# An antibody Fv against a DUF4440 domain-containing protein

The target is a DUF4440 domain-containing protein from Bacteroidota. The site addressed here is a patch of loops and strands with a helix at one edge.

Target sequence: MYTKTILLAIVALSSMLTTRTLAQGKEQAAVAQAVQQLKQLMIDPDKAKLESLASDDLSYGHSTGKIEDKKAFVEALTSGSSDFKTIDLTEETITVVDNTAMVRHKLMAETANDGKPGQAKLAVLLVWVKQKGNWKLLARQAVKI

Starting Fv: VH: QVQLQHSGGGLEQPGGSLRISCAASGFTLSTGYMSWVRQAPGKGLQWVSTIKLSRNAIHYADSVRGRFTVSRDTSKNMVYLQMNSLRVEDTALYYCVKGDFYLDFWGQGTLVTVSS VL: DIQMTQSPATLSVSPGETVTLSCRASQSVSKLLAWYRHKAGQAPMILVSGATTRASGAPARFSGSGYGTEFTLTITSLQSEDFAVYYCLQFKSYPLTFGQGTKVEVK

The two are predicted to dock like this:
Amino acid sequence: MYTKTILLAIVALSSMLTTRTLAQGKEQAAVAQAVQQLKQLMIDPDKAKLESLASDDLSYGHSTGKIEDKKAFVEALTSGSSDFKTIDLTEETITVVDNTAMVRHKLMAETANDGKPGQAKLAVLLVWVKQKGNWKLLARQAVKI
Amino acid sequence: QVQLQHSGGGLEQPGGSLRISCAASGFTLSTGYMSWVRQAPGKGLQWVSTIKLSRNAIHYADSVRGRFTVSRDTSKNMVYLQMNSLRVEDTALYYCVKGDFYLDFWGQGTLVTVSS
Amino acid sequence: DIQMTQSPATLSVSPGETVTLSCRASQSVSKLLAWYRHKAGQAPMILVSGATTRASGAPARFSGSGYGTEFTLTITSLQSEDFAVYYCLQFKSYPLTFGQGTKVEVK
């Protein structure tokens, strides 16, 4: 009885750890997919998709120190006052803690803000929250590098 | 698979008008870029116009600005180039081109001839 | 406008040779440059994007290099289908501008 009880507890604990690791990997993949969707929408904006991807409480920080809410963020992209021709993301890390994810990456972009050619070289922090089964962008902050 | 099929070329007189068309298949006209590029006889390639589809932002070469108009019909997956006030120097093989940023996929081209 | 200048204008070579084509911009275009092969009777084909990235479907014998104002396209072991006109195109700013072309012809 004692040996079977200990073995069953070990198997159950190992099974729980394996299940937790697989769930963590699935959440990291879901966040990575959300990051790729954000990248595509920054290049080719769609108002409805941006509104679906962003939290209503979005705080979007630019490297200049400018902070946009969700409405301003969506309008900047759809109007072309923020316009990304290309985006290259490198050195990406994703950390999932419960229903929150932190993403860090380097962003290199060719831009055309208000039609004016430019470049962006940024270190970026993204904060995602899982709401009703979907990862939504809650915060972003960038700094120049 | 991306495919671009041309139609609508032909012969026109100077001052005339012509619309040329490009039918897209294998993608929707919602993201990326569609461009027109032309080649006059014995000449190199010349960019004519580009539309960024997500924003409907259109740019034209100076030589055609005010005379040519790019449009699209998303229900038919078609891109058009309306060419007004045609000039002899508009004589060229016209290509429509699809790309995510560069000029990636080219149609076969359609010939437009402008002569008296 | 950004002027793109290609050299040489014409290159006479034999199959199997390695050739290098040049493209110079009047001002920096960063990496925003592509190379095209245009065979007679066919549509142009993209070979290289972003100055250095071989395009999907482009043969491995093509490679690009450069950044800013000076760019090269290298063709190793030239094949029969490579006798064509080659164009560079800058994507930094409108109007988009092609070089005048380099004709590669059989010796």

Target loops supply Ile43, Asp44, Pro45, Gly80, Asp83 and Pro117 to the starting interface, the helix supplies Leu77, and strands supply Lys85, Asp88, Glu110 and Gln119. Binder residues are labelled HC (heavy chain) or LC (light chain) and numbered sequentially along each chain, while residues without a chain label belong to the target.

All structures and binding outcomes described here come from computation, not from measurement. Each trial makes one substitution in the parent, the best design at that point, and is compared with it.

## CDR-H2 beside Asp44

Trial 1, HC S54N, lowers predicted affinity. In the parent, HC Ser54 lies against Asp44 and hydrogen bonds to it. Asparagine can also donate hydrogen bonds, but its longer side chain may not suit this spacing. The variant has no reliable pose against which to check that idea.

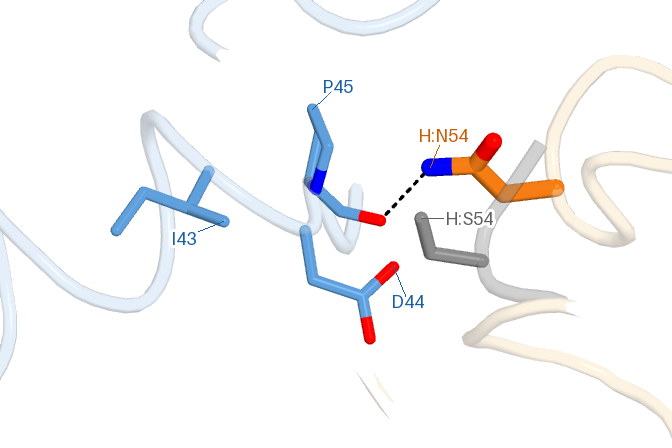
HC S54N near Ile43, Asp44 and Pro45, with the old side chain in gray, the new one in orange and target residues in blue. Only one of the repeated predictions is pictured each time, with dashes for its possible hydrogen bonds; some don't hold up in repeat predictions, and the text doesn't count them.

With HC S54G in trial 2, predicted affinity is again lower. Glycine has no hydroxyl to offer Asp44 and makes the loop more flexible. Its binding mode is also uncertain, but the result suggests that smallness alone is insufficient. The parent keeps serine.

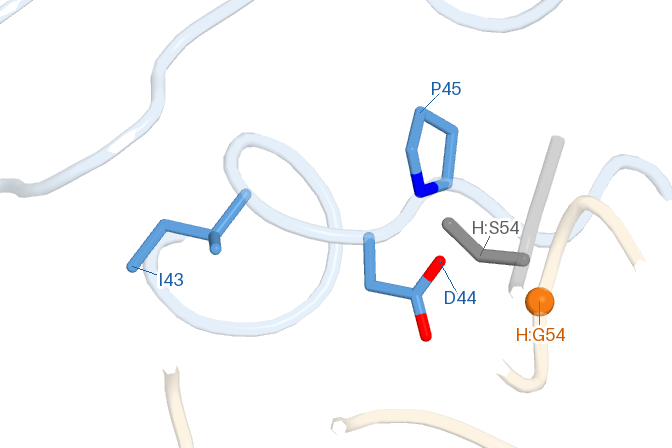
HC S54G beside target residues Ile43, Asp44 and Pro45.

## CDR-L3 between Lys85 and Pro117

Trial 3 introduces LC K92Y, and predicted affinity is much higher. LC Lys92 forms a backbone hydrogen bond to Lys85, a salt bridge with Glu110 and a contact with Pro117. Tyrosine gives up the salt bridge and retains the other two. Aromatic rings often stack well against proline, and removing a positive charge near Lys85 may also help. This variant becomes the parent.

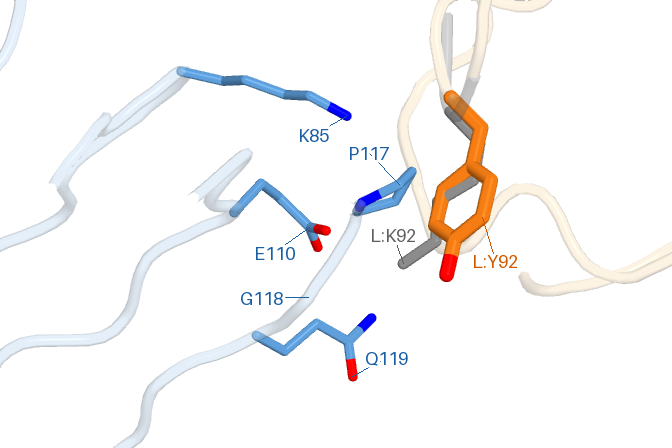
LC K92Y with Lys85, Glu110, Pro117, Gly118 and Gln119 of the target.

## CDR-H2 around Asp83

HC R55Q, in trial 4, gives a much lower predicted affinity. The parent's arginine hydrogen bonds to the Leu77 backbone, rests against Gly80 and Asp83, and forms a salt bridge with the latter. Glutamine keeps the Leu77 bond and touches Pro45, but loses Gly80 and Asp83. Its polar amide apparently offers too little in exchange, so arginine stays.

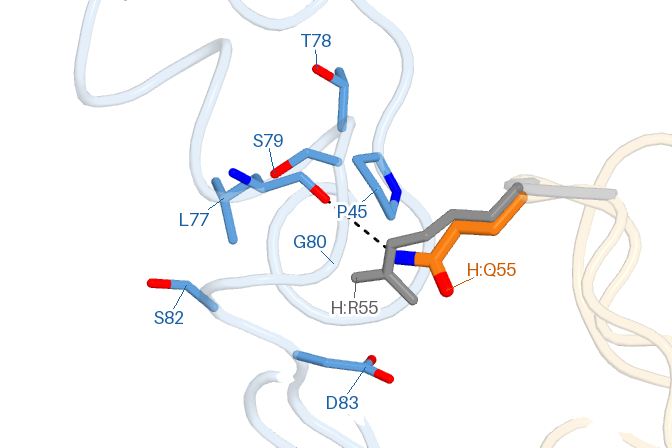
HC R55Q among Pro45, Leu77, Thr78, Ser79, Gly80, Ser82 and Asp83.

Predicted affinity also falls with HC A57K in trial 5. Neither alanine nor lysine makes a lasting contact with the target, so the contacts do not explain the loss. The substitution is discarded.

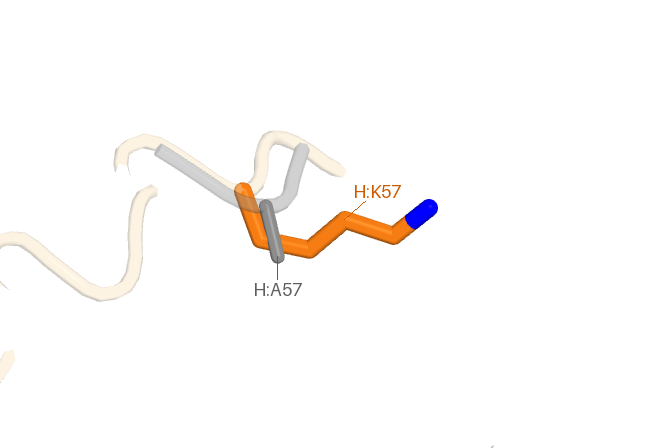
HC A57K, with no target residue close enough to be drawn.

In trial 6, HC K52M sharply lowers predicted affinity. HC Lys52 donates a hydrogen bond to the Ile43 backbone and pairs with the carboxylate of Asp83. Methionine is similar in length but lacks the charged amino group needed for these interactions. That is a likely cause, although the variant cannot be placed on the target with confidence.

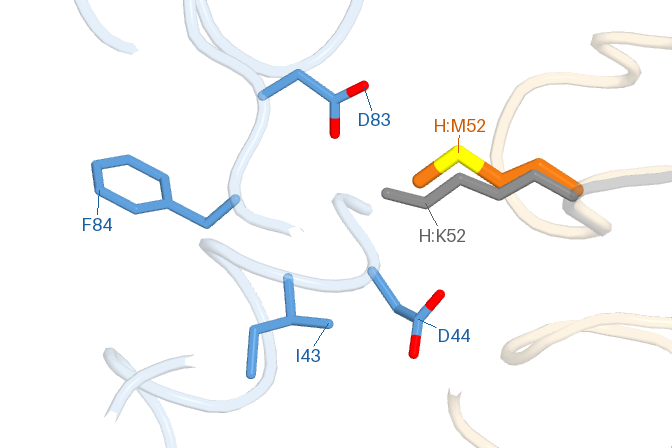
HC K52M laid onto the parent's pose, with Ile43, Asp44, Asp83 and Phe84.

Trial 7 tests HC K52P, for which predicted affinity is likewise far lower. Proline cannot replace the bonds to Ile43 and Asp83, and its ring may distort the start of the loop. No dependable pose emerges, and lysine is retained.

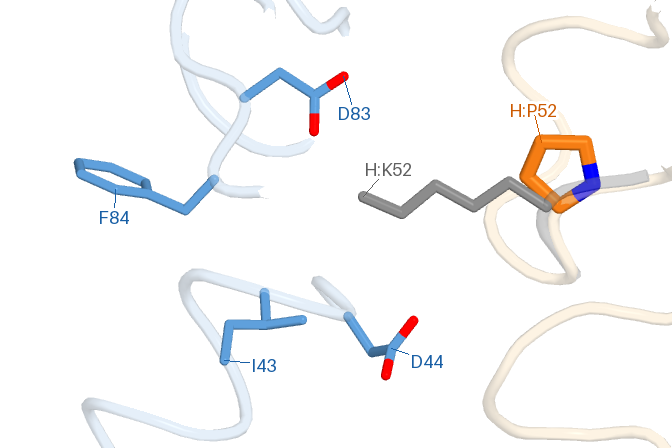
HC K52P superimposed on the parent's pose near Ile43, Asp44, Asp83 and Phe84.

## CDR-L1 at Glu110 and the HC loops at Asp44 and Asp83

LC L32V brings a large drop in predicted affinity in trial 8. Both leucine and valine lie against Glu110, so no contact partner is lost. Valine is shorter and branches closer to the backbone, and may fill the space less well. The parent is unchanged.

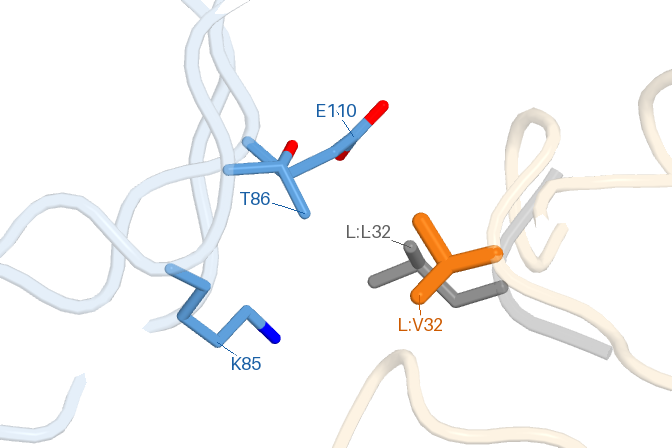
LC L32V next to Lys85, Thr86 and Glu110.

Trial 9 makes the substitution HC T31S in CDR-H1, and predicted affinity is lower. Serine touches Asp44, as threonine does. The missing methyl group could provide a little extra packing or steady the loop, though the contacts do not distinguish the two residues. Threonine stays.

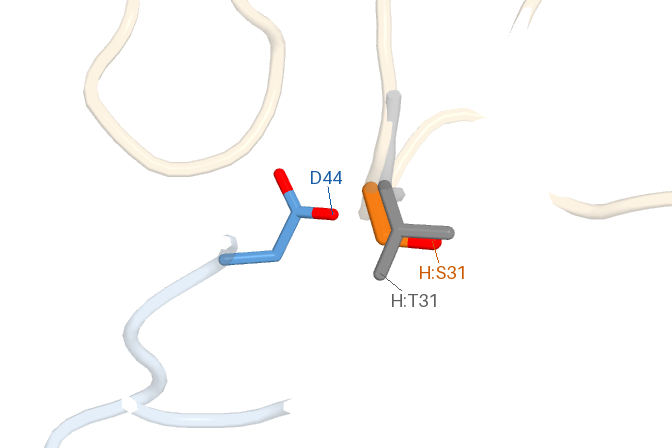
HC T31S beside target Asp44.

For HC K52R in trial 10, predicted affinity is far below the parent's. Arginine preserves the Ile43 hydrogen bond and the Asp83 salt bridge, and adds a bond to the Phe84 backbone. Nearby, HC Arg55 gains a bond to the Thr78 backbone and loses contact with Gly80. The extra bonds do not account for the outcome, but the bulkier guanidinium may fit poorly and disturb its neighbour. Positive charge alone seems insufficient here, and the variant is set aside.

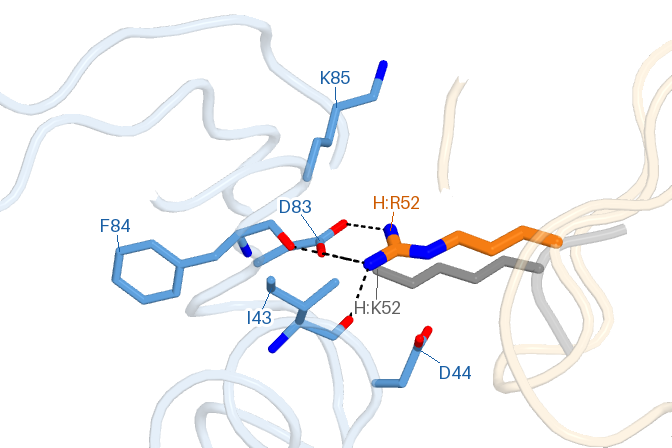
HC K52R with Ile43, Asp44, Asp83, Phe84 and Lys85.

Trial 11, LC L32Y, yields a much lower predicted affinity. The parent's leucine sits against Glu110, whereas the tyrosine variant has no trustworthy pose. A large, rigid ring may be too much for this space, so leucine remains.

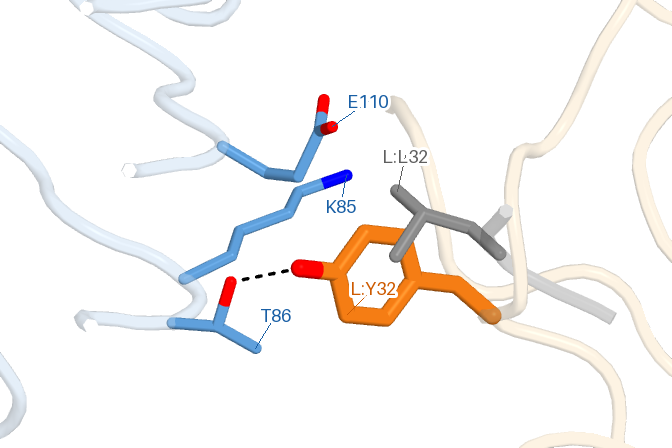
LC L32Y near target residues Lys85, Thr86 and Glu110.

Predicted affinity is far lower with LC L32R in trial 12 as well. Arginine could in principle pair with Glu110, but no well-defined complex supports such a bridge. Together with valine and tyrosine, it suggests that the position depends on the size and nonpolar shape of leucine, which is kept.

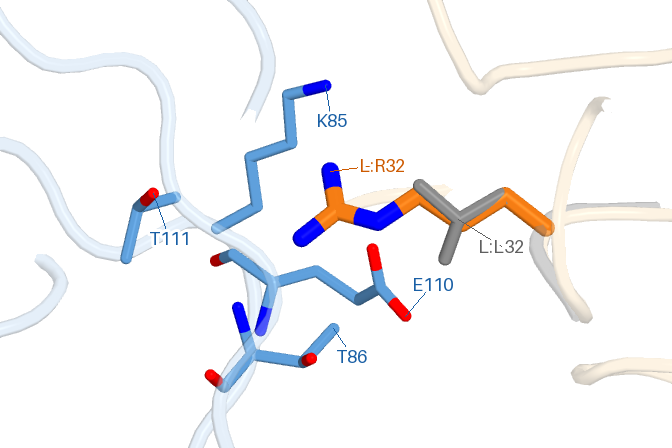
LC L32R laid onto the parent's pose, with Lys85, Thr86, Glu110 and Thr111.

In trial 13, HC S54V reduces predicted affinity greatly. Valine replaces the hydroxyl that bonds to Asp44 with a branched nonpolar group, an unfavorable neighbour for a carboxylate. The pose is unresolved, but all three replacements are consistent with a preference for a compact hydrogen-bond donor. Serine stays.

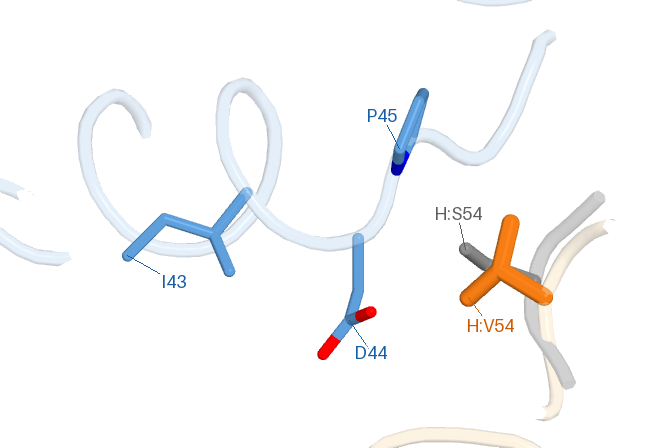
HC S54V alongside Ile43, Asp44 and Pro45.

Reversing the charge with HC K52E in trial 14 leaves predicted affinity much lower. Glutamate cannot donate the hydrogen bond to Ile43 and would be expected to repel Asp83. This remains an inference, since the variant's placement is uncertain. The parent still carries LC K92Y alone.

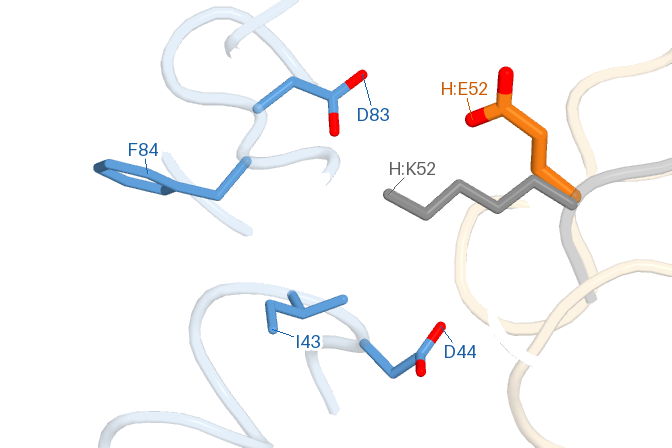
HC K52E overlaid on the parent's pose, with Ile43, Asp44, Asp83 and Phe84.

## The HC against Pro45 and Lys85

Trial 15 introduces HC R55I, and predicted affinity is higher. Arginine's contacts with Leu77, Gly80 and Asp83 give way to isoleucine packing against Pro45 and Thr78. HC Lys52 also gains a hydrogen bond to the Phe84 backbone. The salt bridge from HC position 55 is therefore dispensable in the model. Glutamine also reaches Pro45 yet fares much worse, so the benefit plausibly comes from a nonpolar side chain meeting both the proline ring and Thr78. The substitution is carried forward into the new parent.

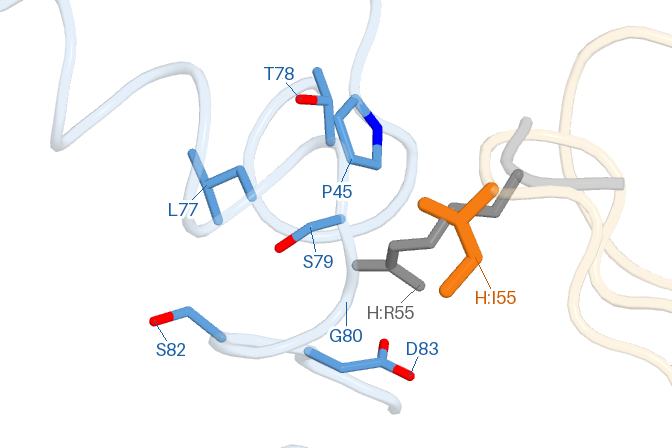
HC R55I among Pro45, Leu77, Thr78, Ser79, Gly80, Ser82 and Asp83.

With HC F101L in CDR-H3, trial 16 raises predicted affinity. Leucine lies against Lys85, as phenylalanine does. Elsewhere, HC Ser54 gains contact with Pro45, and LC Phe91 forms a backbone hydrogen bond to Lys85. The smaller side chain may let both chains settle more closely onto the target. This substitution is also kept.

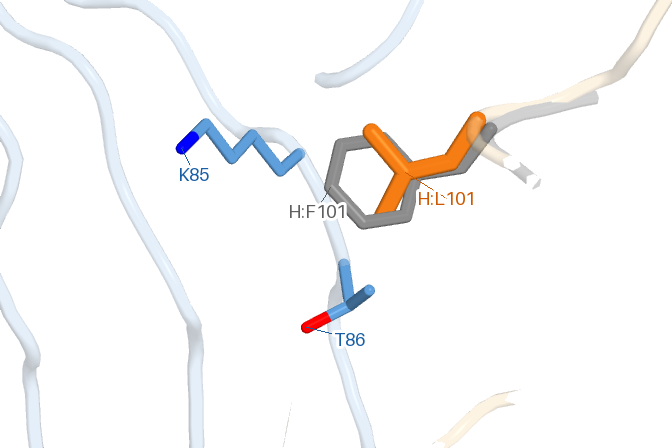
HC F101L beside Lys85 and Thr86.

## What the target wants from a binder

The best design combines LC K92Y, HC R55I and HC F101L. Its predicted affinity is much higher than that of the starting Fv, and its interface is modelled with confidence.

Final Fv: VH: QVQLQHSGGGLEQPGGSLRISCAASGFTLSTGYMSWVRQAPGKGLQWVSTIKLSINAIHYADSVRGRFTVSRDTSKNMVYLQMNSLRVEDTALYYCVKGDLYLDFWGQGTLVTVSS VL: DIQMTQSPATLSVSPGETVTLSCRASQSVSKLLAWYRHKAGQAPMILVSGATTRASGAPARFSGSGYGTEFTLTITSLQSEDFAVYYCLQFYSYPLTFGQGTKVEVK

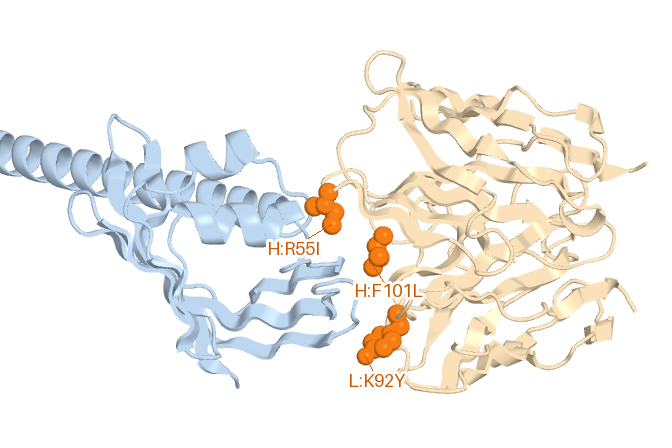
The final complex, with the target in pale blue, the binder in pale orange and side chains that differ from the start as orange spheres.

Around Asp44 and Asp83, the predictions favor precisely sized polar residues. HC position 52 prefers lysine, which links Asp83 with the backbones of Ile43 and Phe84. HC position 54 prefers serine for its hydrogen bond to Asp44, and HC position 31 prefers threonine to serine. The backbone of HC Gly32 supplies another bond to Asp44.

At the neighbouring surfaces, the predictions favor nonpolar or aromatic packing: isoleucine at HC 55 against Pro45 and Thr78, leucine at HC 101 against Lys85, leucine at LC 32 against Glu110, and tyrosine at LC 92 against Pro117. The backbones of LC Phe91 and LC Tyr92 both bond to Lys85. Further modelled contacts, untested by substitution, join LC Ser30 to Glu110 and Gln119, LC Lys31 to Asp88, framework LC Tyr67 to Gln119, and LC Ser93 to Pro117.

The predictions argue against replacing HC Lys52, even with arginine, and against changing the size or character of HC Ser54 or LC Leu32. They also disfavor glutamine at HC 55 and lysine at HC 57. Salt bridges are best judged individually, since the lysine at HC 52 outperforms every replacement tried, while the bridging residues at HC 55 and LC 92 can be exchanged for suitable packing side chains with a gain in predicted affinity.